# Nanobody variants against yeast YDL144C

The target is YDL144C, an uncharacterized protein from Saccharomyces cerevisiae: MSRILVIGAGGVGVITALSLWLKKESDVSLVVRSDYDRVLKHGYTIESCDYGRLEGWRPHHIYSSVEDAASAADNQGYNYIVVTTKNIIDGPVNSRVSNIIRPVLEKNKELHGPQLTTHILLVQNGIDIEKEIWAEFPREQYRYTVLSGIQLIGSTKIGSGHISQVGQDHLSCGAFDPQDAAAIQAANDFVRMYSNEGQNFVEFDPRVRYSRWKKLLYNAAINTSTALVGLDVPRCLEFGVNKKSTEIEVFHPAMREIIAIAASEGIIIEEEFITMFTEITRKKVFKPSMCVDCEKGQLMELEVILGNPIRIAKRNGVATPTLSILYNLLVLVQAKLKERKGLLKFDEKTATLVDE

The starting binder is a nanobody (VHH): QVQLVESGGGLVQPGGSLRLSCAASGFTFSHYFMNWVRQPPGKGLEWVSSISSSGGETYYADSVEGRFTIIRDNDKKMVYLQMTSLKTEDTAVYYCAREYTYNSMSWTFDHEGQGTQVTVSS

Folding the sequences together gives this model.
């Protein structure tokens, strides 16, 4: 029976824990931060289009922190660590994925040495998100794999201990390294453990890098632009000069730059997706997730969506004039958000940043 | 297992009409936006029309607006495309596709079925 730790108790994380718990093949632990006392006493109320209504629900174990989950007296080591938090690598140091998961990896190694391979599933946006894990945890010292999760789900925390899922749970899971047989097996095993026979849609993704680069066309061009201006997609398109300049001068060029960067990494993305992603969203009035995060005063996944592809482009000699403008303006938006959160302080008397 | 089965294509004269059908199974149909996309001969996929999960909102590519109507029946798990005033430019293989619109991931297409051929020629 696999022991699974889910990190992040938002709508995605709670439904992930629930789906694994319902399958009855896993020992499911969930890190529940601000809601811990409420959930400990009363459990979750879940209204799920897939799984029905549950009252007083808990997974097998809950913890108020990752450190507590790692140091628990009954901890026998986790086979899977599922990270469902947003990846804000330019945020607080303790919010970096490597720092979040370190207590569990250290405890697994202490308990089992090289005998337990830890499977780290990153359910997060962006590209090169696995690179931090590989850099911080040398394979000489740690036994692990890194898996990719692309989850399409309409699940929201609507109150303390209350989850509403209105969009069907759809998970694509695969190995970041397509030549890592252990990772491929672990991803297939996770698909099996997560699948609830027609209640959700779960698939193995044999081409994780392709899938993430394709998704990046939308994220790097449209999520970023809408977040920058605070508009939904139809308004961005209709307000353009002659109702054309946004797609012709911003969206399409940004997407072409992503395609060129992906190609420099050996990943071929079909150019038809440029038009398709623009047209399918043209008349649908809603704001992409980065725009919503910005409006809620929350930090954006800026580095994994724009910073990382630009760094790859610089290394490979690919020009990114459109992406670079978007990135540099959003760096300012991100700094504004950090200032509002007290993570960045500007001294108005000297017109300089206050160090640390 | 998710399945989308298109039907109703055929050969038609310009100005004619056809109604395409798509039978859906293996997922909670009423929770998804549904789409028609088409692939003209020798070209890539082209978005045609979308319909919201409830059917209350419909969207059309400019090239088909006023001529095509997308309809869904959530009880029967069916999507339809009523095509009128057909033009030779409408010649394509037509696929229905599931769209997930919540959380800005709205255009991840599951595999289309075999599609249904529409040929508009004199």
């Amino acid at each position: 029976m696999s022991r699974i730790l889910v990190i992040g108790a938002g709508g995605v994380g709670v439904i992930t824990a629930l789906s694994l718990w319902l399958k009855k093949e896993s020992d499911v632990s969930l890190v529940v931060r601000s809601d811990y006392d409420r959930v400990l006493k009363h459990g979750y109320t879940i209204e799920s289009c897939d799984y029905g209504r549950l009252e007083g629900w808990r997974p097998h174990h809950i913890y108020s922190s990752v450190e507590d989950a790692a140091s628990a007296a009954d901890n026998q080591g986790y086979n899977y660590i599922v990270v469902t938090t947003k990846n804000i690598i330019d945020g607080p140091v303790n919010s970096r994925v490597s720092n979040i998961i370190r207590p569990v990896l250290e405890k697994n190694k202490e308990l089992h040495g090289p005998q337990l391979t830890t499977h780290i599933l990153l359910v997060q946006n962006g590209i090169d998100i696995e690179k931090e894990i590989w850099a911080e945890f040398p394979r000489e010292q740690y036994r692990y794999t890194v898996l990719s999760g692309i989850q399409l789900i309409g699940s929201t925390k609507i109150g303390s201990g209350h989850i509403s899922q209105v969009g069907q749970d759809h998970l694509s899971c695969g190995a970041f390294d397509p030549q890592d047989a252990a990772a491929i097996q672990a991803a297939n095993d996770f698909v099996r453990m997560y699948s609830n026979e027609g209640q959700n849609f779960v698939e193995f993704d044999p081409r994780v890098r392709y899938s993430r680069w394709k998704k990046l066309l939308y994220n790097a061009a449209i999520n970023t632009s809408t977040a920058l201006v605070g508009l939904d997609v139809p308004r961005c398109l209709e307000f353009g000069v002659n109702k054309k300049s946004t797609e012709i001068e911003v969206f399409h060029p940004a997407m072409r730059e992503i395609i060129a960067i992906a190609a420099s990494e050996g990943i071929i993305i079909e150019e038809e997706f440029i038009t398709m992603f623009t047209e399918i969203t043209r008349k649908k009035v809603f704001k992409p997730s980065m725009c919503v995060d910005c409006e809620k005063g929350q930090l954006m996944e800026l580095e994994v969506i724009l910073g990382n592809p630009i760094r790859i482009a610089k290394r490979n000699g690919v020009a990114t004039p459109t992406l670079s403008i978007l990135y540099n303006l959003l760096v300012l938006v991100q700094a504004k958000l950090k200032e509002r959160k007290g993570l960045l302080k500007f001294d108005e008397k000297t017109a300089t940043l206050v160090d640390e | 297992q998710v399945q989308l089965v298109e039907s109703g294509g055929g050969l038609v004269q310009p100005g004619g009409s056809l109604r395409l059908s798509c039978a859906a199974s293996g997922f909670t149909f009423s929770h998804y936006f549904m789409n028609w996309v088409r692939q003209p001969p020798g070209k890539g996929l082209e978005w045609v029309s979308s319909i919201s999960s409830s059917g209350g909102e419909t969207y059309y590519a400019d090239s088909v607006e006023g001529r095509f109507t997308i309809i869904r029946d959530n009880d029967k798990k069916m999507v339809y495309l009523q095509m009128t005033s057909l033009k030779t430019e409408d010649t394509a293989v037509y696929y229905c596709a599931r769209e997930y619109t919540y959380n800005s991931m709205s255009w991840t297409f599951d595999h289309e079925g075999q599609g249904t051929q529409v040929t508009v020629s004199s």

The target site includes helical residues such as Lys214, Tyr218, Met276 and Ile280, strand residues such as Leu152 and His170, and loops carrying Cys49, Gln168 and Lys284. Numbering runs sequentially along each chain and follows no antibody scheme.

All structures are computed, and every statement about binding rests on a prediction of the interface, not a measurement. Each design is built on the running best and compared with it, beginning with the starting nanobody, which has no reliable pose on the target.

## The CDR1 region and CDR3

With aspartate in place of Phe33, tryptophan in place of Asn103 and glutamate in place of Met105, predicted affinity falls. Neither this design nor the start is placed with confidence, so contacts cannot explain the loss.

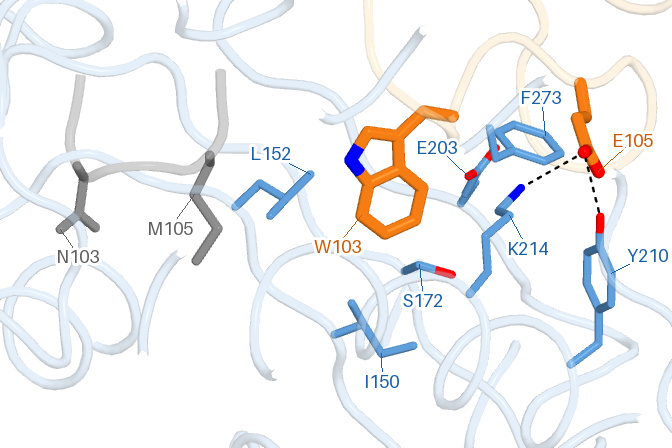
Tryptophan in place of Asn103 and glutamate in place of Met105 near target Leu152, Tyr210 and Lys214, with old side chains gray, new ones orange and target residues blue. Throughout, dashed lines are the polar contacts of just the one model drawn; some don't hold up in repeat predictions, and the text doesn't count them.

Leucine in place of Phe27, paired with aspartate in place of Phe33, also lowers predicted affinity. The pose is again uncertain. Asp33 is common to both designs, which makes it a suspect, but it is never tried alone.

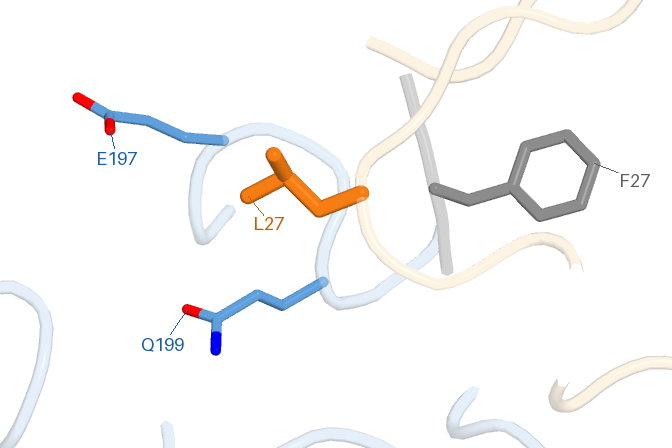
Leucine in place of Phe27, near target Glu197 and Gln199.

Glutamine in place of His31 and tyrosine in place of Ser106 leave predicted affinity about level. A defined pose does appear. Gln31 hydrogen-bonds to the target's Gln168 and Cys49 backbone, while Tyr106 makes a backbone hydrogen bond to target Tyr218 and lies against that residue, Thr281, Lys284 and Phe286. These contacts bring no clear gain, and the start remains the running best.

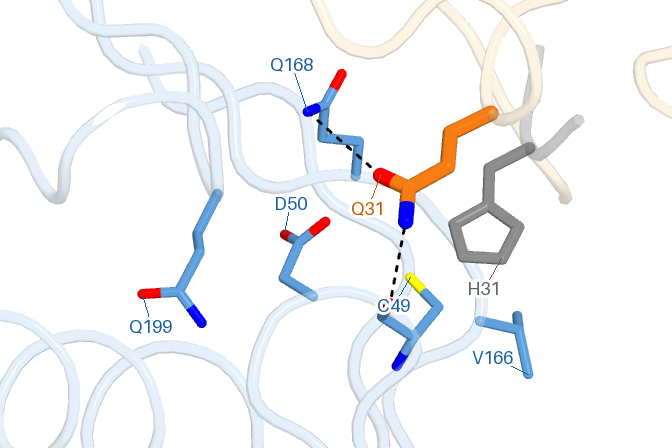
Glutamine in place of His31, with target Cys49, Asp50 and Gln168.

The next design has arginine in place of His31, tryptophan in place of Phe33 and glycine in place of Asn103, and predicted affinity rises. Arg31 hydrogen-bonds to the target's Cys49 backbone, rests against Gln168 and forms a salt bridge with Asp50. Trp33 lies against target Lys284, whose long aliphatic stem suits a broad ring. Gly103 has no lasting contact, though it may let CDR3 bend more easily. The credit cannot be divided, and all three swaps carry forward.

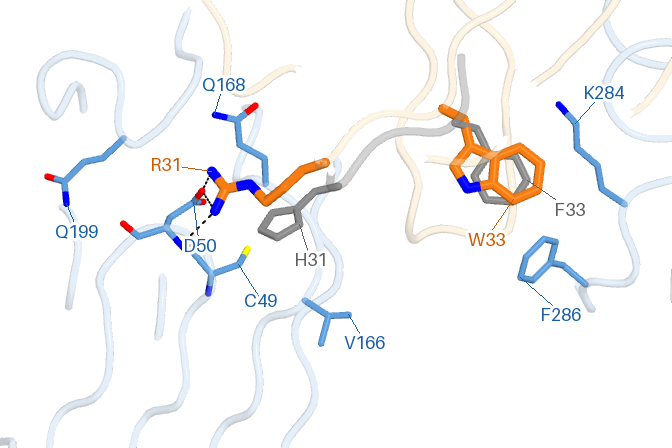
Arginine in place of His31 and tryptophan in place of Phe33, with target Cys49, Asp50, Gln168 and Lys284.

Predicted affinity falls sharply with asparagine in place of Gly103 and threonine in place of Ser104. Gly103 has no steady partner and Ser104 only grazes target Tyr218, yet the pose becomes uncertain. Contacts explain little here. The loop may need a shape that these larger residues disfavor.

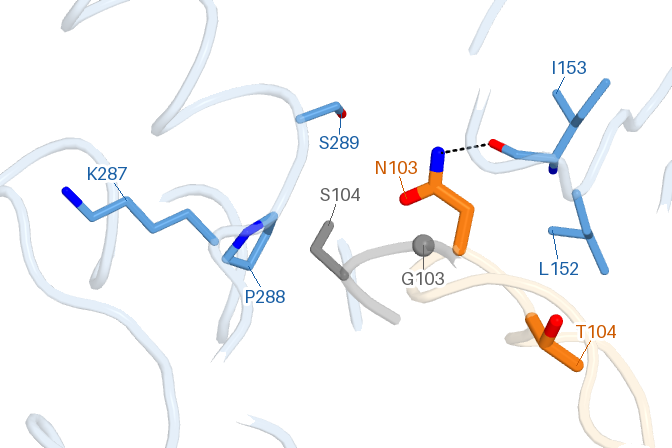
Asparagine in place of Gly103 and threonine in place of Ser104, near target Ile153, Pro288 and Ser289.

Combining histidine in place of Arg31, tryptophan in place of Tyr102 and asparagine in place of Gly103 brings another large fall in predicted affinity. No dependable pose remains. The design gives up the arginine that pairs with target Asp50 and enlarges a ring that sits against target Gly154 and Val166. The recurrence of Asn103 suggests that glycine matters, without isolating its effect.

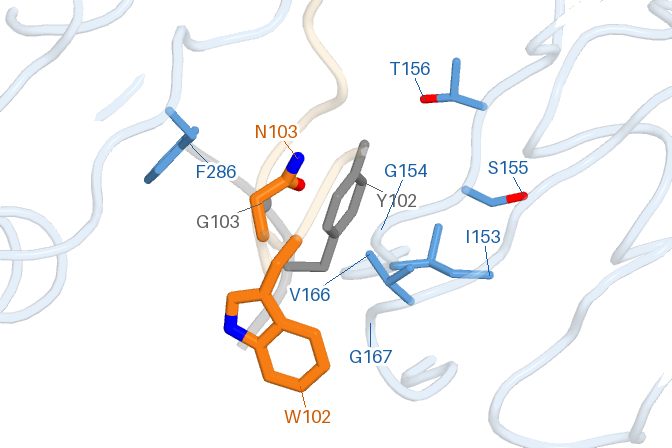
Tryptophan in place of Tyr102 and asparagine in place of Gly103, near target Gly154, Val166 and Gly167.

With histidine in place of Tyr32 as the only swap, predicted affinity falls steeply. Tyr32 both hydrogen-bonds to target Gln168 and leans on it, whereas the histidine design cannot be placed reliably. The shorter side chain probably cannot supply the same reach and ring surface.

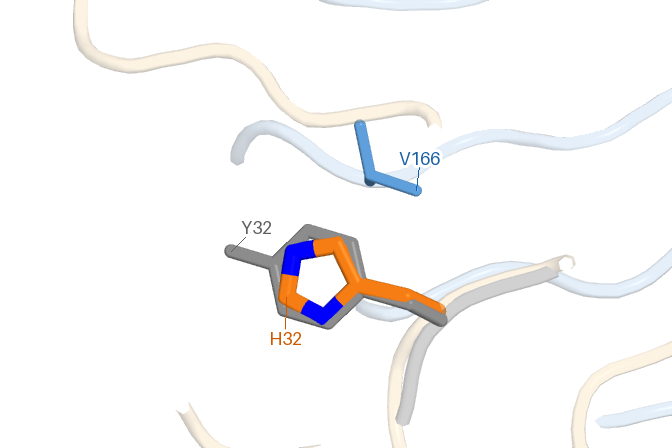
Histidine in place of Tyr32, near target Val166.

Glutamine in place of Trp33 likewise sends predicted affinity far down. The ring that covers target Lys284 is gone, and confidence in the pose goes with it. A flexible polar amide seems a poor substitute for that flat surface.

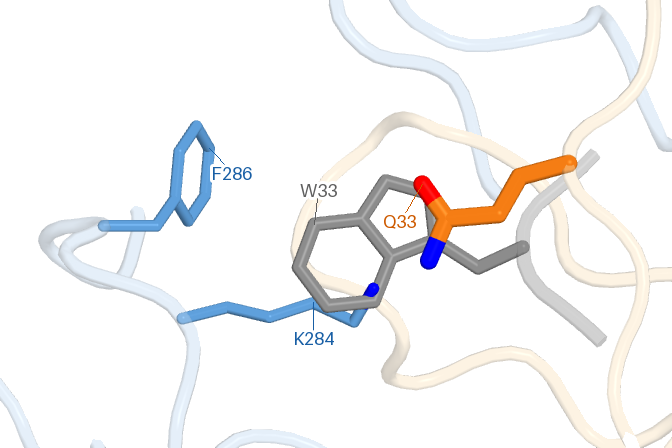
Glutamine in place of Trp33, with target Lys284 and Phe286.

## CDR3 and the target helices

Predicted affinity rises with histidine in place of Met105. The methionine lies against target Lys215 and Tyr218, while the histidine only brushes Phe286. Meanwhile binder Trp107 leaves target Ile150 and Leu152 for Ile280. The contacts do not readily explain the gain, which may come from a rearranged loop. His105 joins the running best.

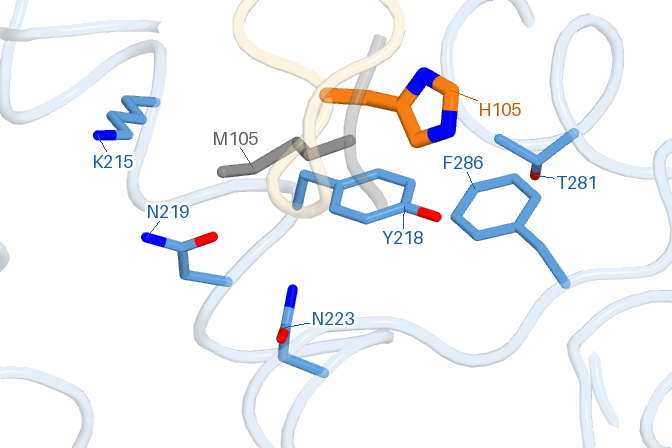
Histidine in place of Met105, with target Lys215, Tyr218 and Phe286.

Arginine in place of Thr108 causes a large fall in predicted affinity. The threonine has no persistent target contact to lose, so the uncertain pose that follows probably reflects trouble accommodating a long, charged side chain.

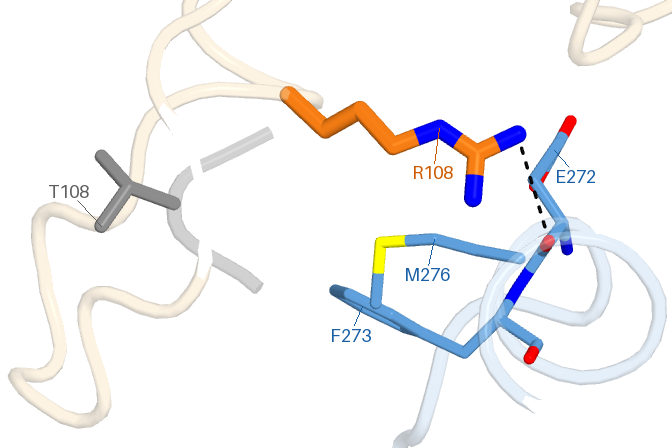
Arginine in place of Thr108, near target Glu272, Phe273 and Met276.

With glutamate in place of Phe109, predicted affinity falls. Phe109 rests on target Met276, but the glutamate only skims Leu152, Lys214 and Phe273, and the pose shifts. Binder Thr101 and Tyr102 gain hydrogen bonds to target Ile153 and Asn125, respectively, while binder Arg31, Tyr60 and Arg98 lose contacts with target Gln168, Lys283 and Phe201. The new bonds apparently do not repay these losses and the missing hydrophobic ring.

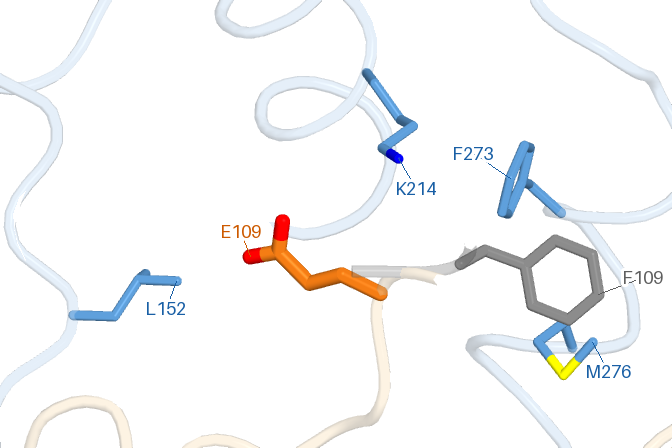
Glutamate in place of Phe109, with target Leu152, Lys214, Phe273 and Met276.

Phenylalanine in place of Thr108 makes predicted affinity rise sharply. Where threonine has no steady partner, the ring nestles against target Tyr218, Phe277 and Ile280. This hydrophobic patch could explain why phenylalanine helps and arginine hurts. Elsewhere, binder Ser104 gains contact with target Ser289 and Val292, and binder Tyr32 moves its packing from target Gln168 to His170. Binder Arg98 and Trp107 let go of target Phe201 and Ile280. This design becomes the running best.

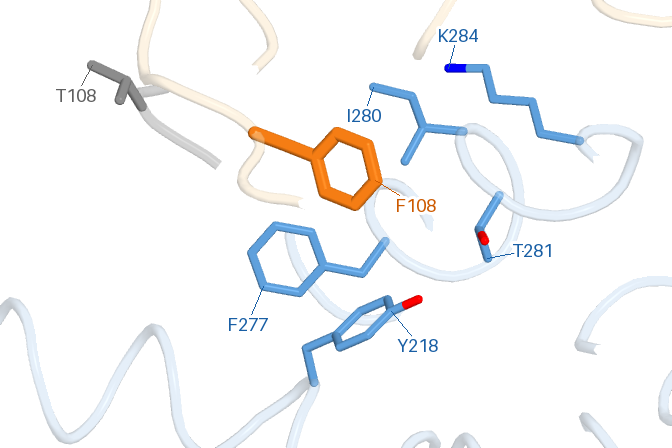
Phenylalanine in place of Thr108, with target Tyr218, Phe277 and Ile280.

## Around the target lysines

For glutamine in place of Tyr59 together with tyrosine in place of Glu99, predicted affinity falls a long way. In the running best, Tyr59 lies along target Lys283 and Lys284, and Glu99 forms a salt bridge with Lys284. The new design has no trustworthy pose. Losing the ring, the charge or both could be responsible.

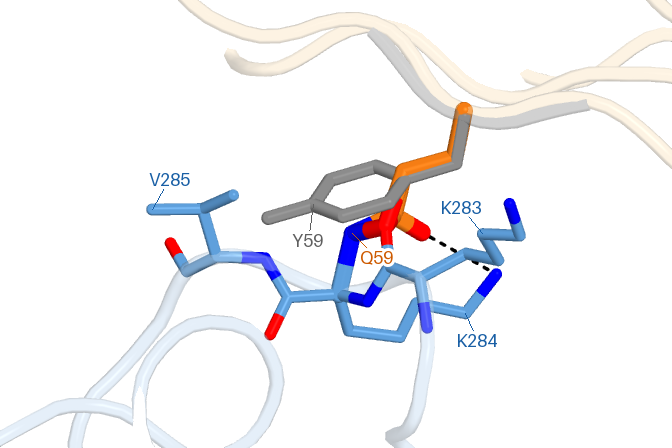
Glutamine in place of Tyr59, near target Lys283, Lys284 and Val285.

A design with leucine in place of Ser50, glutamate in place of Phe108 and glutamine in place of Asp110 falls heavily in predicted affinity, and its placement is uncertain. The swaps remove the hydroxyl that bonds to target Lys284, the ring on the hydrophobic patch and the charge that pairs with target Lys214. Each is a plausible cost, but their shares are unknown.

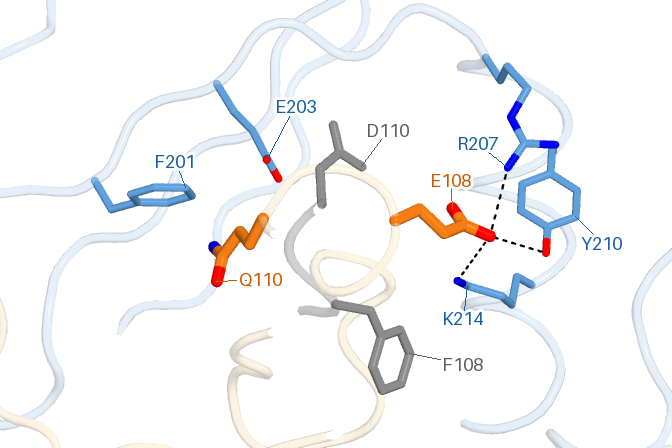
Glutamate in place of Phe108 and glutamine in place of Asp110, near target Arg207, Tyr210 and Lys214.

## The whole interface

The best design overall carries Arg31, Trp33, Gly103, His105 and Phe108, and its predicted affinity is far above that of the start: QVQLVESGGGLVQPGGSLRLSCAASGFTFSRYWMNWVRQPPGKGLEWVSSISSSGGETYYADSVEGRFTIIRDNDKKMVYLQMTSLKTEDTAVYYCAREYTYGSHSWFFDHEGQGTQVTVSS

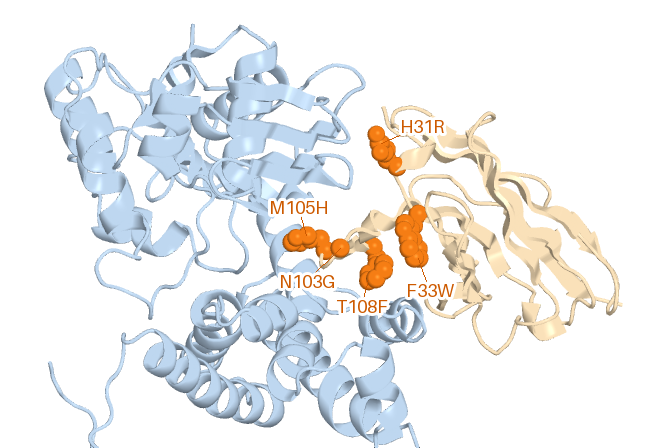
The final complex, with the target pale blue, the binder pale orange and side chains that differ from the start as orange spheres.

The predictions favor aromatic side chains at binder positions 32, 33, 108 and 109, each supported by a single swap. In the final model, Tyr32 hydrogen-bonds to target Gln168 and His170, Trp33 covers Lys284, Phe108 meets Tyr218, Phe277 and Ile280, and Phe109 now lies on Leu152 and His170. Histidine is preferred to methionine at 105, for unclear reasons.

Evidence from combined swaps is less direct. It favors glycine at binder position 103 and arginine at 31, although the salt bridge to target Asp50 is absent from the final model. It also favors keeping partners for the target's lysines: a ring at 59, a hydroxyl at 50 and acids at 99 and 110. The changes to avoid, by these predictions, are arginine at 108, glutamate at 109, smaller polar residues at 32 or 33, and probably asparagine at 103.